Antibody mutants against a DUF1667 domain-containing protein

A glutamate on a helix marks this site on the DUF1667 domain-containing protein of Thomasclavelia ramosa, with hydrophobic side chains beside it and an acidic loop nearby. The binder is an antibody Fv. All structures and binding effects here are predicted by computer, not measured in a laboratory.

Target: MNDMEVIKLTCINCPLGCALEVRYIDEEYVVTGNRCIRGKKYALAEISNPTRILTTTIRVKNSPYMLSVKSNGGIAKDKIFECIQILKEIEVQAPISMNEIIVANILDSGIDIVATKSIGGDELYG

Starting antibody: VH: QVQLQQPGAELVKPGASVKVSCKASGYNIKISTMYWVKQRPGQGLEWIGRILPITDKTNYNQKFKGKATLTVDKSSSTAYMQLSSLTSEDSAVYYCAIWILRLYYVLEYWGQGTSVTVSS VL: DIVMTQSQKFMSTSVGDRVSVTCKASQNLGNRLAWYQQKPGQSPKALIYSASSRFSGVPDRFTGSGSGTDFTLTISNVQSEDLAEYFCQQALTYYLTFGAGTKLELK

Co-folded model of the target and the binder:
């Protein structure tokens, strides 16, 4: 019986950054601390299906430079670690164009990992 | 470059098991999803299952659950498919193939195939 | 399951011809469609990904087209080495399904 559990969040929908609290009371999630309905909607979405944009770097074969990458949509928060484990093992070969898909449909998520910059063949060692 | 090496043939008795190997070279086996595909003469291609070694996640075609078991030995870069309780219906060519993660579910590289013959 | 239908089991052709192999999906794939070539005694070879993109080393006489549910592989100026079986594959889900194949034969 954990109806008293409180989940604390910061609303990201406006510069005010409201401190939100979510409680499970009488089989409903109750949100407090919001100043507008958008804060309430944000809190409920975050509790039920939290996602994040993943950003990281990828090794480039024969290069002192890393390739910056991002997910092209929200990845389930509890899958981020597995995504990073995959991405740590990847090495790409230049040239790479901005927005090129590096990993398609990572962990069957419907979300791609894409390059956020270009790396030309002239950025390699030797 | 990328190579998937399979034994050419396996002759087995009904009711036995066989373990078909697929040795990978020229890429990092941990991060490429390995697919296994069955082909009987005149029957086309049928997906059996897949394994992603870095997460140990497997998915099987329902038709092959209980029939096929997929594993990978990452230290030797070798994938295995074990087929159990063999019958004449299992006589076929079996391919390993890889999906390199930059393209949606396209099997870019294929092994040469292993012909499994279940003799009665 | 996504059913892939290749209604033509066999096609007869001559060197220099233009032929089209068709493939129909039971549901919308967008462009998530691949084509493979298989010669007798060999493993399949990937030709086309994303419905129309050729893999490196695939001759430009091979052209993929279509989207949604209807897809075509066109071979212009057929060569004797193109006499093979051609399979389509839906690439929308990890649960792969293939067409039954179309054998291209010399007349």
């Amino acid at each position: 019986m954990n109806d008293m559990e409180v989940i604390k969040l910061t609303c990201i929908n406006c510069p005010l950054g409201c401190a939100l609290e979510v409680r499970y009371i009488d089989e409903e999630y109750v949100v407090t601390g919001n100043r507008c309905i958008r804060g309430k909607k944000y809190a409920l979405a975050e509790i039920s299906n939290p996602t994040r944009i993943l950003t990281t770097t990828i090794r480039v074969k024969n290069s002192p430079y890393m390739l910056s990458v991002k997910s092209n949509g929200g990845i389930a928060k509890d899958k981020i670690f597995e995504c990073i484990q995959i991405l740590k093992e990847i090495e790409v070969q230049a040239p790479i164009s901005m927005n090129e898909i590096i990993v398609a449909n990572i962990l069957d998520s419907g979300i791609d990992i894409v390059a956020t910059k270009s790396i030309g063949g002239d950025e390699l060692y030797g | 470059q990328v190579q998937l090496q399979q034994p050419g043939a396996e002759l087995v008795k009904p009711g036995a098991s066989v373990k078909v190997s697929c040795k990978a070279s020229g890429y990092n086996i941990k991060i490429s999803t390995m697919y296994w595909v069955k082909q009987r003469p005149g029957q086309g291609l049928e997906w059996i299952g897949r394994i992603l070694p870095i997460t140990d996640k497997t998915n099987y075609n329902q038709k092959f659950k209980g029939k096929a078991t997929l594993t990978v030995d990452k230290s030797s870069s070798t994938a295995y498919m074990q087929l159990s309780s063999l019958t004449s219906e299992d006589s076929a060519v079996y391919y390993c193939a890889i999906w390199i993660l930059r393209l949606y579910y396209v099997l870019e590289y294929w092994g040469q195939g292993t012909s499994v013959t279940v003799s009665s | 399951d996504i059913v892939m239908t290749q209604s033509q089991k066999f096609m007869s052709t001559s060197v220099g011809d233009r032929v089209s192999v068709t493939c129909k999906a039971s549901q919308n794939l967008g462009n998530r469609l691949a084509w493979y070539q298989q010669k007798p005694g060999q493993s399949p070879k990937a030709l086309i990904y994303s419905a129309s993109s050729r893999f490196s080393g695939v001759p430009d006489r091979f052209t993929g087209s279509g989207s949604g549910t209807d897809f075509t592989l066109t071979i212009s100026n057929v060569q004797s080495e193109d006499l093979a079986e051609y399979f389509c594959q839906q690439a929308l889900t990890y649960y792969l399904t293939f067409g039954a194949g179309t054998k291209l034969e010399l007349k």

Numbering runs sequentially along each chain, and antibody residues are marked heavy or light. Each mutant is compared with the parent sequence, the best design up to that point.

1. Problem: In CDR-H2, heavy Ile54 packs against target Gln85 and Ile86. In CDR-H3, heavy Tyr104 lies on target Ala104, Asn105 and Asp112, hydrogen bonding to the last. What follows from Ile54→Thr with Tyr104→His? Solution: The modelled interaction gets much weaker, with no reliable pose. Both replacements are smaller and more polar, so lost packing is plausible, but their effects cannot be separated.

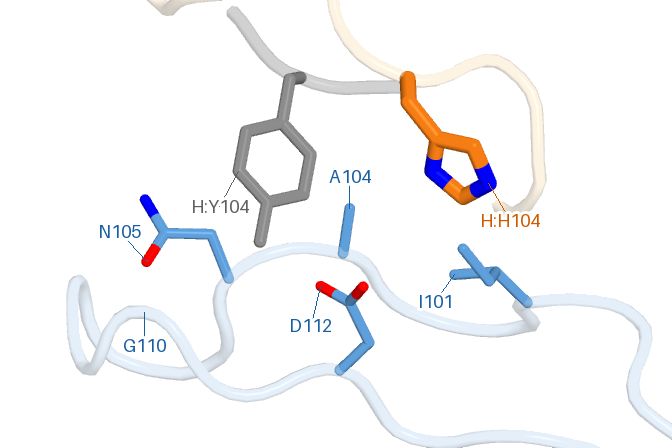
Heavy Tyr104→His near target Ala104, Asn105 and Asp112, with the old side chain gray, the new one orange and target residues blue. In every panel, a dashed line is a polar contact in that particular model; the text goes by what most predictions agree on, which may be fewer bonds.

2. Problem: Heavy Tyr104 reaches the negatively charged target Asp112. What does Tyr104→Lys do? Solution: The modelled interface deteriorates sharply, and the antibody has no dependable placement. A salt bridge is conceivable, but a flexible, charged chain probably suits the surface at target Ala104 and Asn105 less well than a ring.

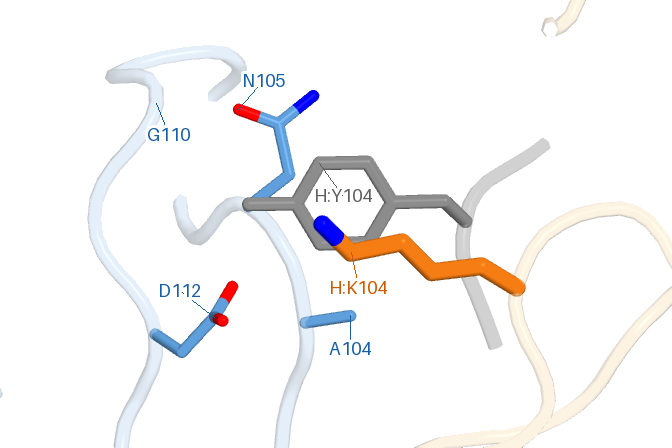
Heavy Tyr104→Lys beside target Ala104, Asn105 and Asp112.

3. Problem: Heavy Ile31, in CDR-H1, packs on target Glu89 and Ile90, while heavy Tyr104 covers target Ala104, Asn105 and Asp112. How does Ile31→Val with Tyr104→Pro fare? Solution: The modelled interaction gets stronger, and both mutations enter the parent sequence. Heavy Val31 keeps the old contacts and adds target Ile86, and heavy Lys30 now rests on target Glu89. Heavy Pro104 retains target Ala104 and Asn105 but gives up Asp112, so that hydrogen bond appears dispensable. A snugger valine or a stiffer loop could explain the gain.

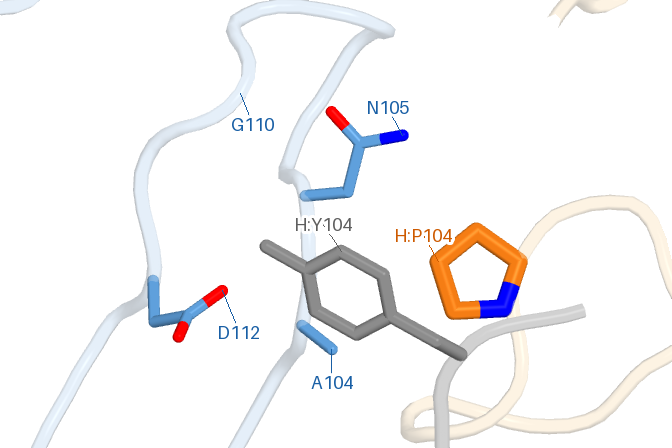
Heavy Tyr104→Pro with target Ala104, Asn105 and Asp112.

4. Problem: Heavy Pro104 touches target Ala104 and Asn105. Heavy Tyr105 hydrogen bonds to target Asn105 and Asp108 and packs on the latter. What is the effect of Pro104→Met with Tyr105→Glu? Solution: The modelled interaction gets far weaker, leaving the pose uncertain. Glutamate may be repelled by target Asp108, and methionine may loosen the loop. Either could be responsible.

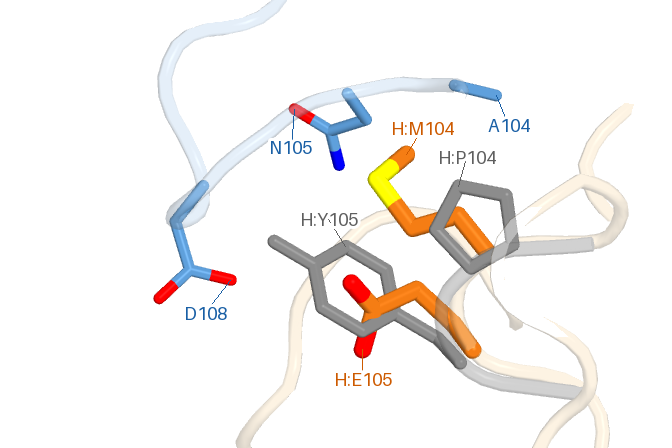
Heavy Pro104→Met and Tyr105→Glu, overlaid on the parent's pose, near target Ala104, Asn105 and Asp108.

5. Problem: Heavy Ile54 sits on the target helix at Gln85 and Ile86. What happens with Ile54→His alone? Solution: A large deterioration of the modelled interface follows, with no trustworthy pose. A flat, polar ring is probably a poor partner for target Ile86.

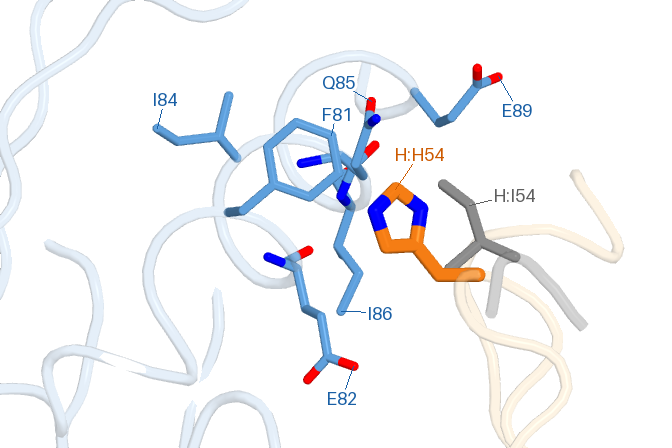
Heavy Ile54→His, overlaid on the parent's pose, near target Gln85, Ile86 and Glu89.

6. Problem: Heavy Lys30 packs on target Glu89 and forms a salt bridge with it. What does Lys30→His change? Solution: The modelled interaction gets much weaker, and no clear binding mode emerges. Histidine is shorter and mostly uncharged at neutral pH, so it likely cannot maintain the salt bridge.

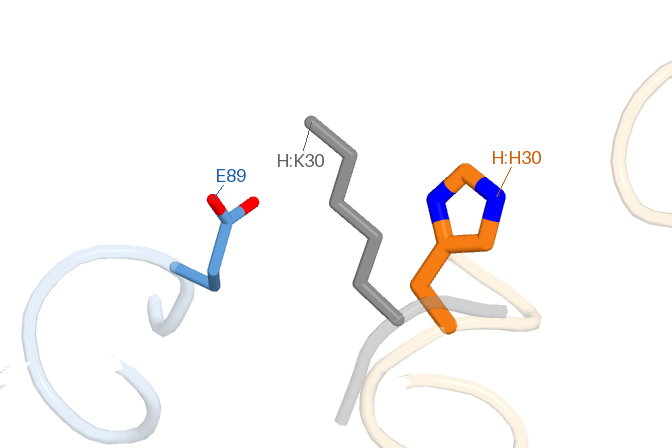
Heavy Lys30→His beside target Glu89.

7. Problem: Heavy Leu101 packs on target Ile90 and Val103, and its backbone hydrogen bonds to that of target Ala104. Heavy Ile54 meets target Gln85 and Ile86. What comes of Ile54→Val with Leu101→Trp? Solution: The modelled interface deteriorates severely, without a credible pose. Both positions stay hydrophobic, which suggests a problem of size. Tryptophan may crowd the backbone pairing, or valine may fall short of the helix.

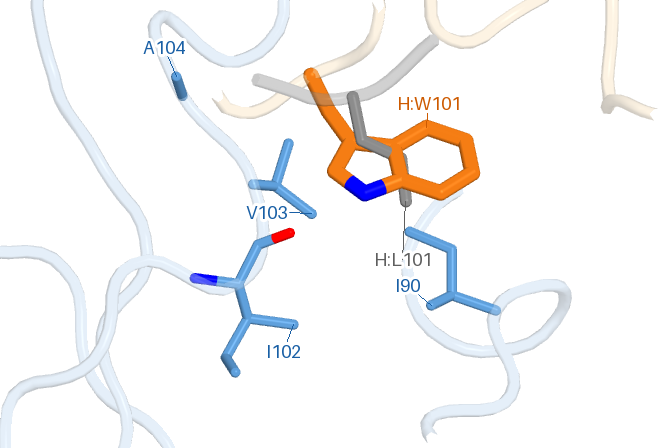
Heavy Leu101→Trp among target Ile90, Val103 and Ala104.

8. Problem: Heavy Ile54 contacts both the polar target Gln85 and the nonpolar Ile86. How does Ile54→Asn compare? Solution: Again the modelled interaction gets far weaker and the placement is unreliable. Taken with the histidine result, this suggests that nonpolar packing matters more here than a possible hydrogen bond.

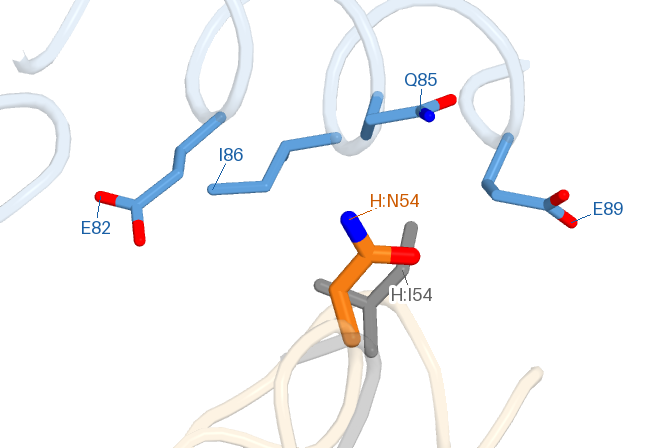
Heavy Ile54→Asn, overlaid on the parent's pose, near target Gln85, Ile86 and Glu89.

9. Problem: Heavy Tyr105 hydrogen bonds to target Asn105 and Asp108. What results from Tyr105→Gln? Solution: The modelled interface deteriorates greatly, and no pose is convincing. Glutamine can hydrogen bond and carries no charge, so the missing aromatic ring, with its reach and packing surface, is the likelier cause.

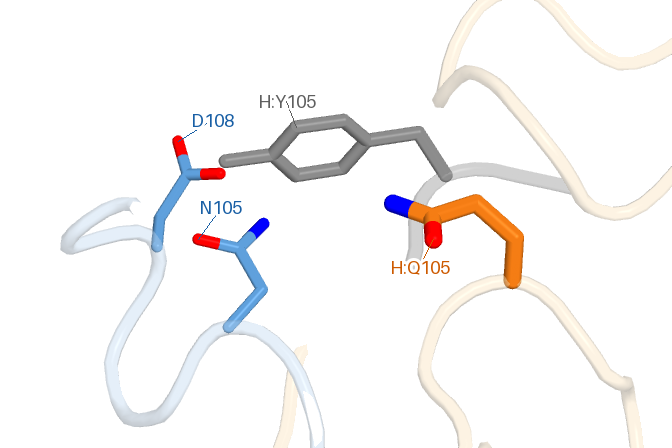
Heavy Tyr105→Gln next to target Asn105 and Asp108.

10. Problem: Heavy Asn28 hydrogen bonds to the backbone and side chain of target Glu89. Light Tyr94, in CDR-L3, only grazes target Asp108. What do heavy Asn28→Phe and light Tyr94→Phe do together? Solution: The modelled interaction gets much weaker, with the antibody's position unresolved. Phenylalanine cannot make the amide's hydrogen bonds, a plausible cause, though the light mutation may contribute.

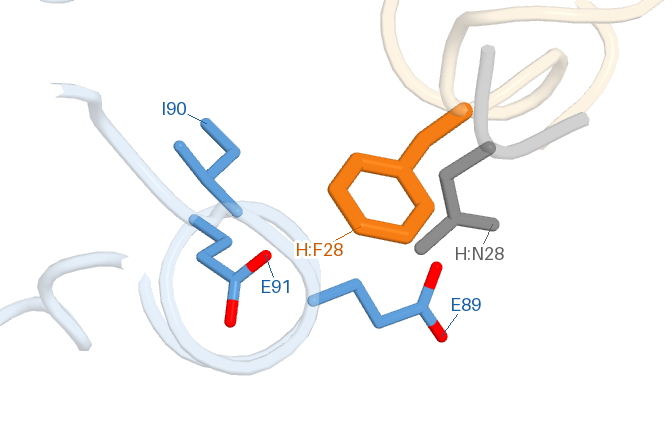
Heavy Asn28→Phe near target Glu89, Ile90 and Glu91.

11. Problem: Heavy Leu52 brushes target Ile86 and Leu107, as light Tyr94 does target Asp108. What follows from heavy Leu52→Pro with light Tyr94→Leu? Solution: The modelled interface deteriorates steeply and yields no firm pose. Such faint contacts do not explain the loss, although proline might distort CDR-H2.

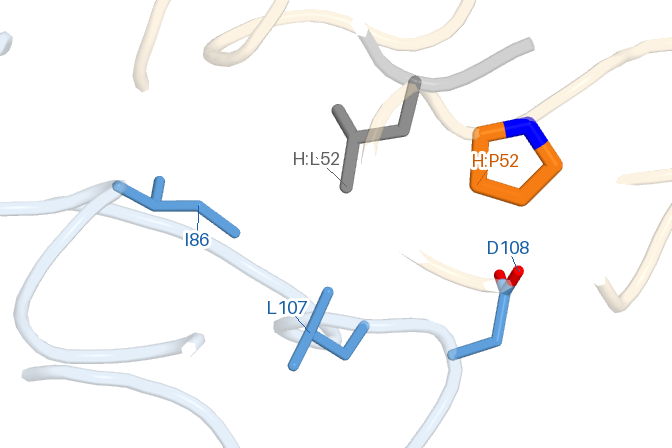
Heavy Leu52→Pro near target Ile86, Leu107 and Asp108.

12. Problem: Heavy Thr58 has no lasting target contact, and heavy Pro104 packs on target Ala104 and Asn105. How does Thr58→Ile with Pro104→Arg fare? Solution: The modelled interaction gets far weaker, and the pose is in doubt. Like the earlier lysine, arginine may be too long and flexible for this spot, but an indirect effect of the isoleucine remains possible.

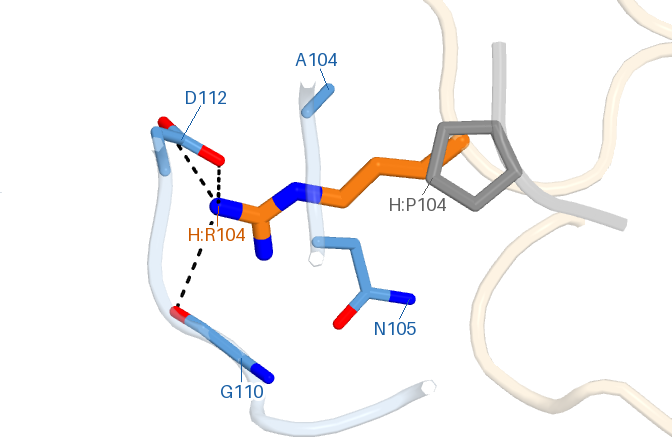
Heavy Pro104→Arg with target Ala104, Asn105 and Asp112.

13. Problem: Heavy Arg102 forms a salt bridge with target Glu100 and a hydrogen bond to the backbone of target Ile101. Heavy Ile54 packs on target Gln85 and Ile86. What is the effect of Ile54→Leu with Arg102→Phe? Solution: The modelled interface deteriorates heavily, with no reliable docking. Phenylalanine can supply neither of arginine's polar bonds, which probably matters, though leucine's different branching could also hurt.

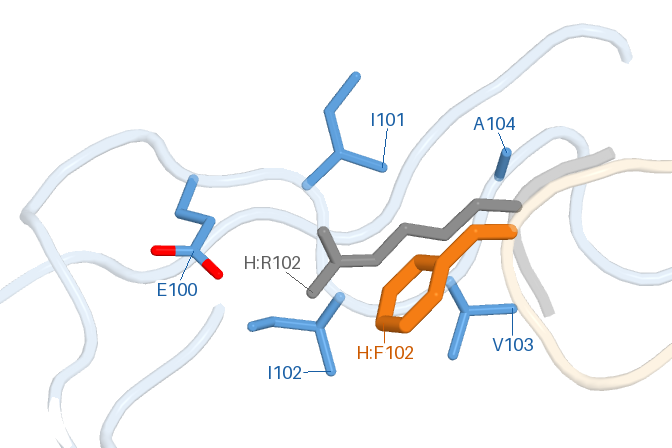
Heavy Arg102→Phe beside target Glu100, Ile101 and Ile102.

14. Problem: Heavy Thr55, in CDR-H2, packs only on target Glu82. What does Thr55→Leu do? Solution: The modelled interaction gets much stronger, and the mutation joins the parent sequence. Heavy Leu55 keeps target Glu82 and also reaches Gln85, Ile86 and Leu107. The longer nonpolar chain likely fills space between the target's helix and loop. That seems to outweigh two lost packing contacts, heavy Lys30 with target Glu89 and heavy Ile54 with target Gln85.

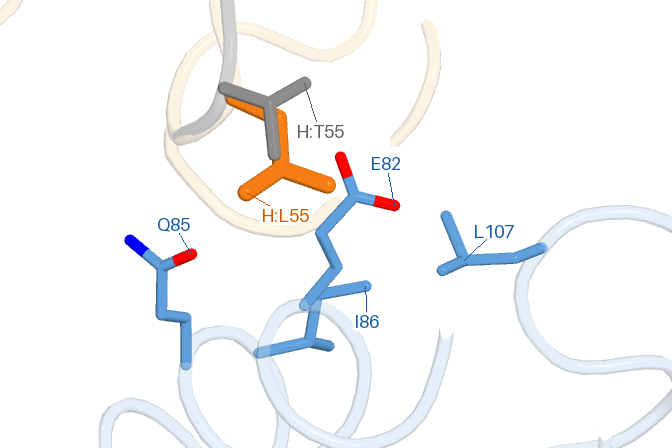
Heavy Thr55→Leu among target Glu82, Gln85, Ile86 and Leu107.

15. Problem: Neither heavy Ile100 nor light Tyr95 touches the target consistently. What comes of heavy Ile100→Ser with light Tyr95→Leu? Solution: The modelled interface improves, and both mutations are kept. Neither new residue makes steady target contact. Heavy Tyr105 trades its hydrogen bond to target Asn105 for packing, while heavy Val31 loses target Ile86 and heavy Pro104 loses target Asn105. These shifts do not explain the gain, which may come from a subtle reshaping of the loops.

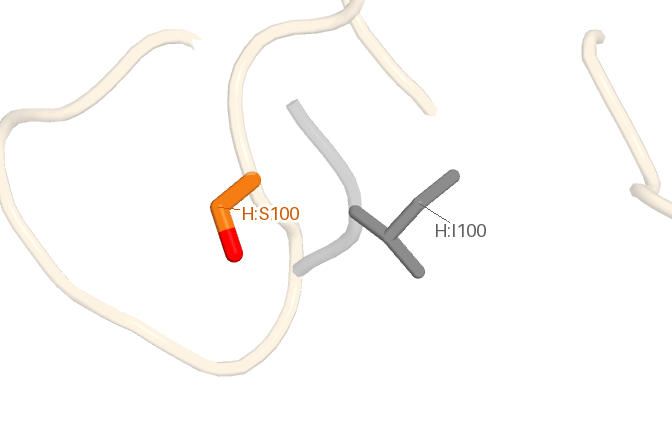
Heavy Ile100→Ser, with no target residue close enough to draw.

The best design carries heavy Ile31→Val, Thr55→Leu, Ile100→Ser and Tyr104→Pro, plus light Tyr95→Leu. Its modelled interaction is far stronger than the starting antibody's, and its interface is predicted with confidence.

Final antibody: VH: QVQLQQPGAELVKPGASVKVSCKASGYNIKVSTMYWVKQRPGQGLEWIGRILPILDKTNYNQKFKGKATLTVDKSSSTAYMQLSSLTSEDSAVYYCAIWSLRLPYVLEYWGQGTSVTVSS VL: DIVMTQSQKFMSTSVGDRVSVTCKASQNLGNRLAWYQQKPGQSPKALIYSASSRFSGVPDRFTGSGSGTDFTLTISNVQSEDLAEYFCQQALTYLLTFGAGTKLELK

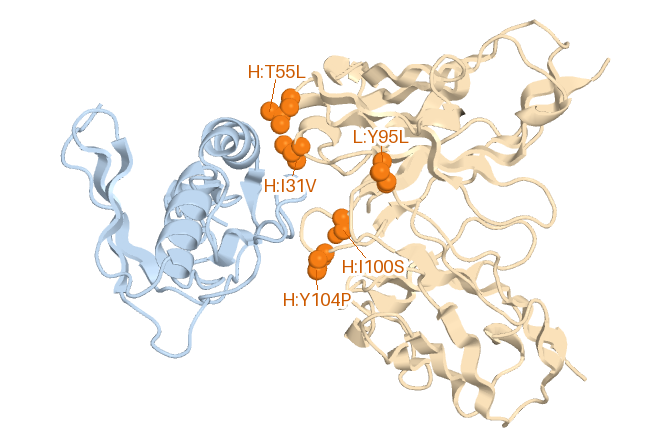
The final complex, with the target pale blue, the antibody pale orange and side chains that differ from the start shown as orange spheres.

The predictions favor a heavy-chain interface with an aliphatic center. Heavy Val31, Ile54, Leu55 and Leu101 together cover target Ile86, Ile90, Val103 and Leu107, with leucine at heavy 55 the clearest single gain. Around this center, positive side chains meet the target's acids: heavy Lys30 with Glu89, Arg50 with Asp108, Lys57 with Glu82 (despite target Lys79 nearby) and Arg102 with Glu100. Heavy Asn28, Leu101 and Arg102 also hydrogen bond to the target backbone.

Against target Ala104 and Asn105, the predictions favor rings, with proline at heavy 104 and tyrosine at heavy 105. They disfavor polar residues at heavy 54, histidine at heavy 30, lysine at heavy 104 and glutamine at heavy 105. Large aromatics at heavy 28, 101 or 102 and proline at heavy 52 also look risky, although that evidence comes only from double mutants.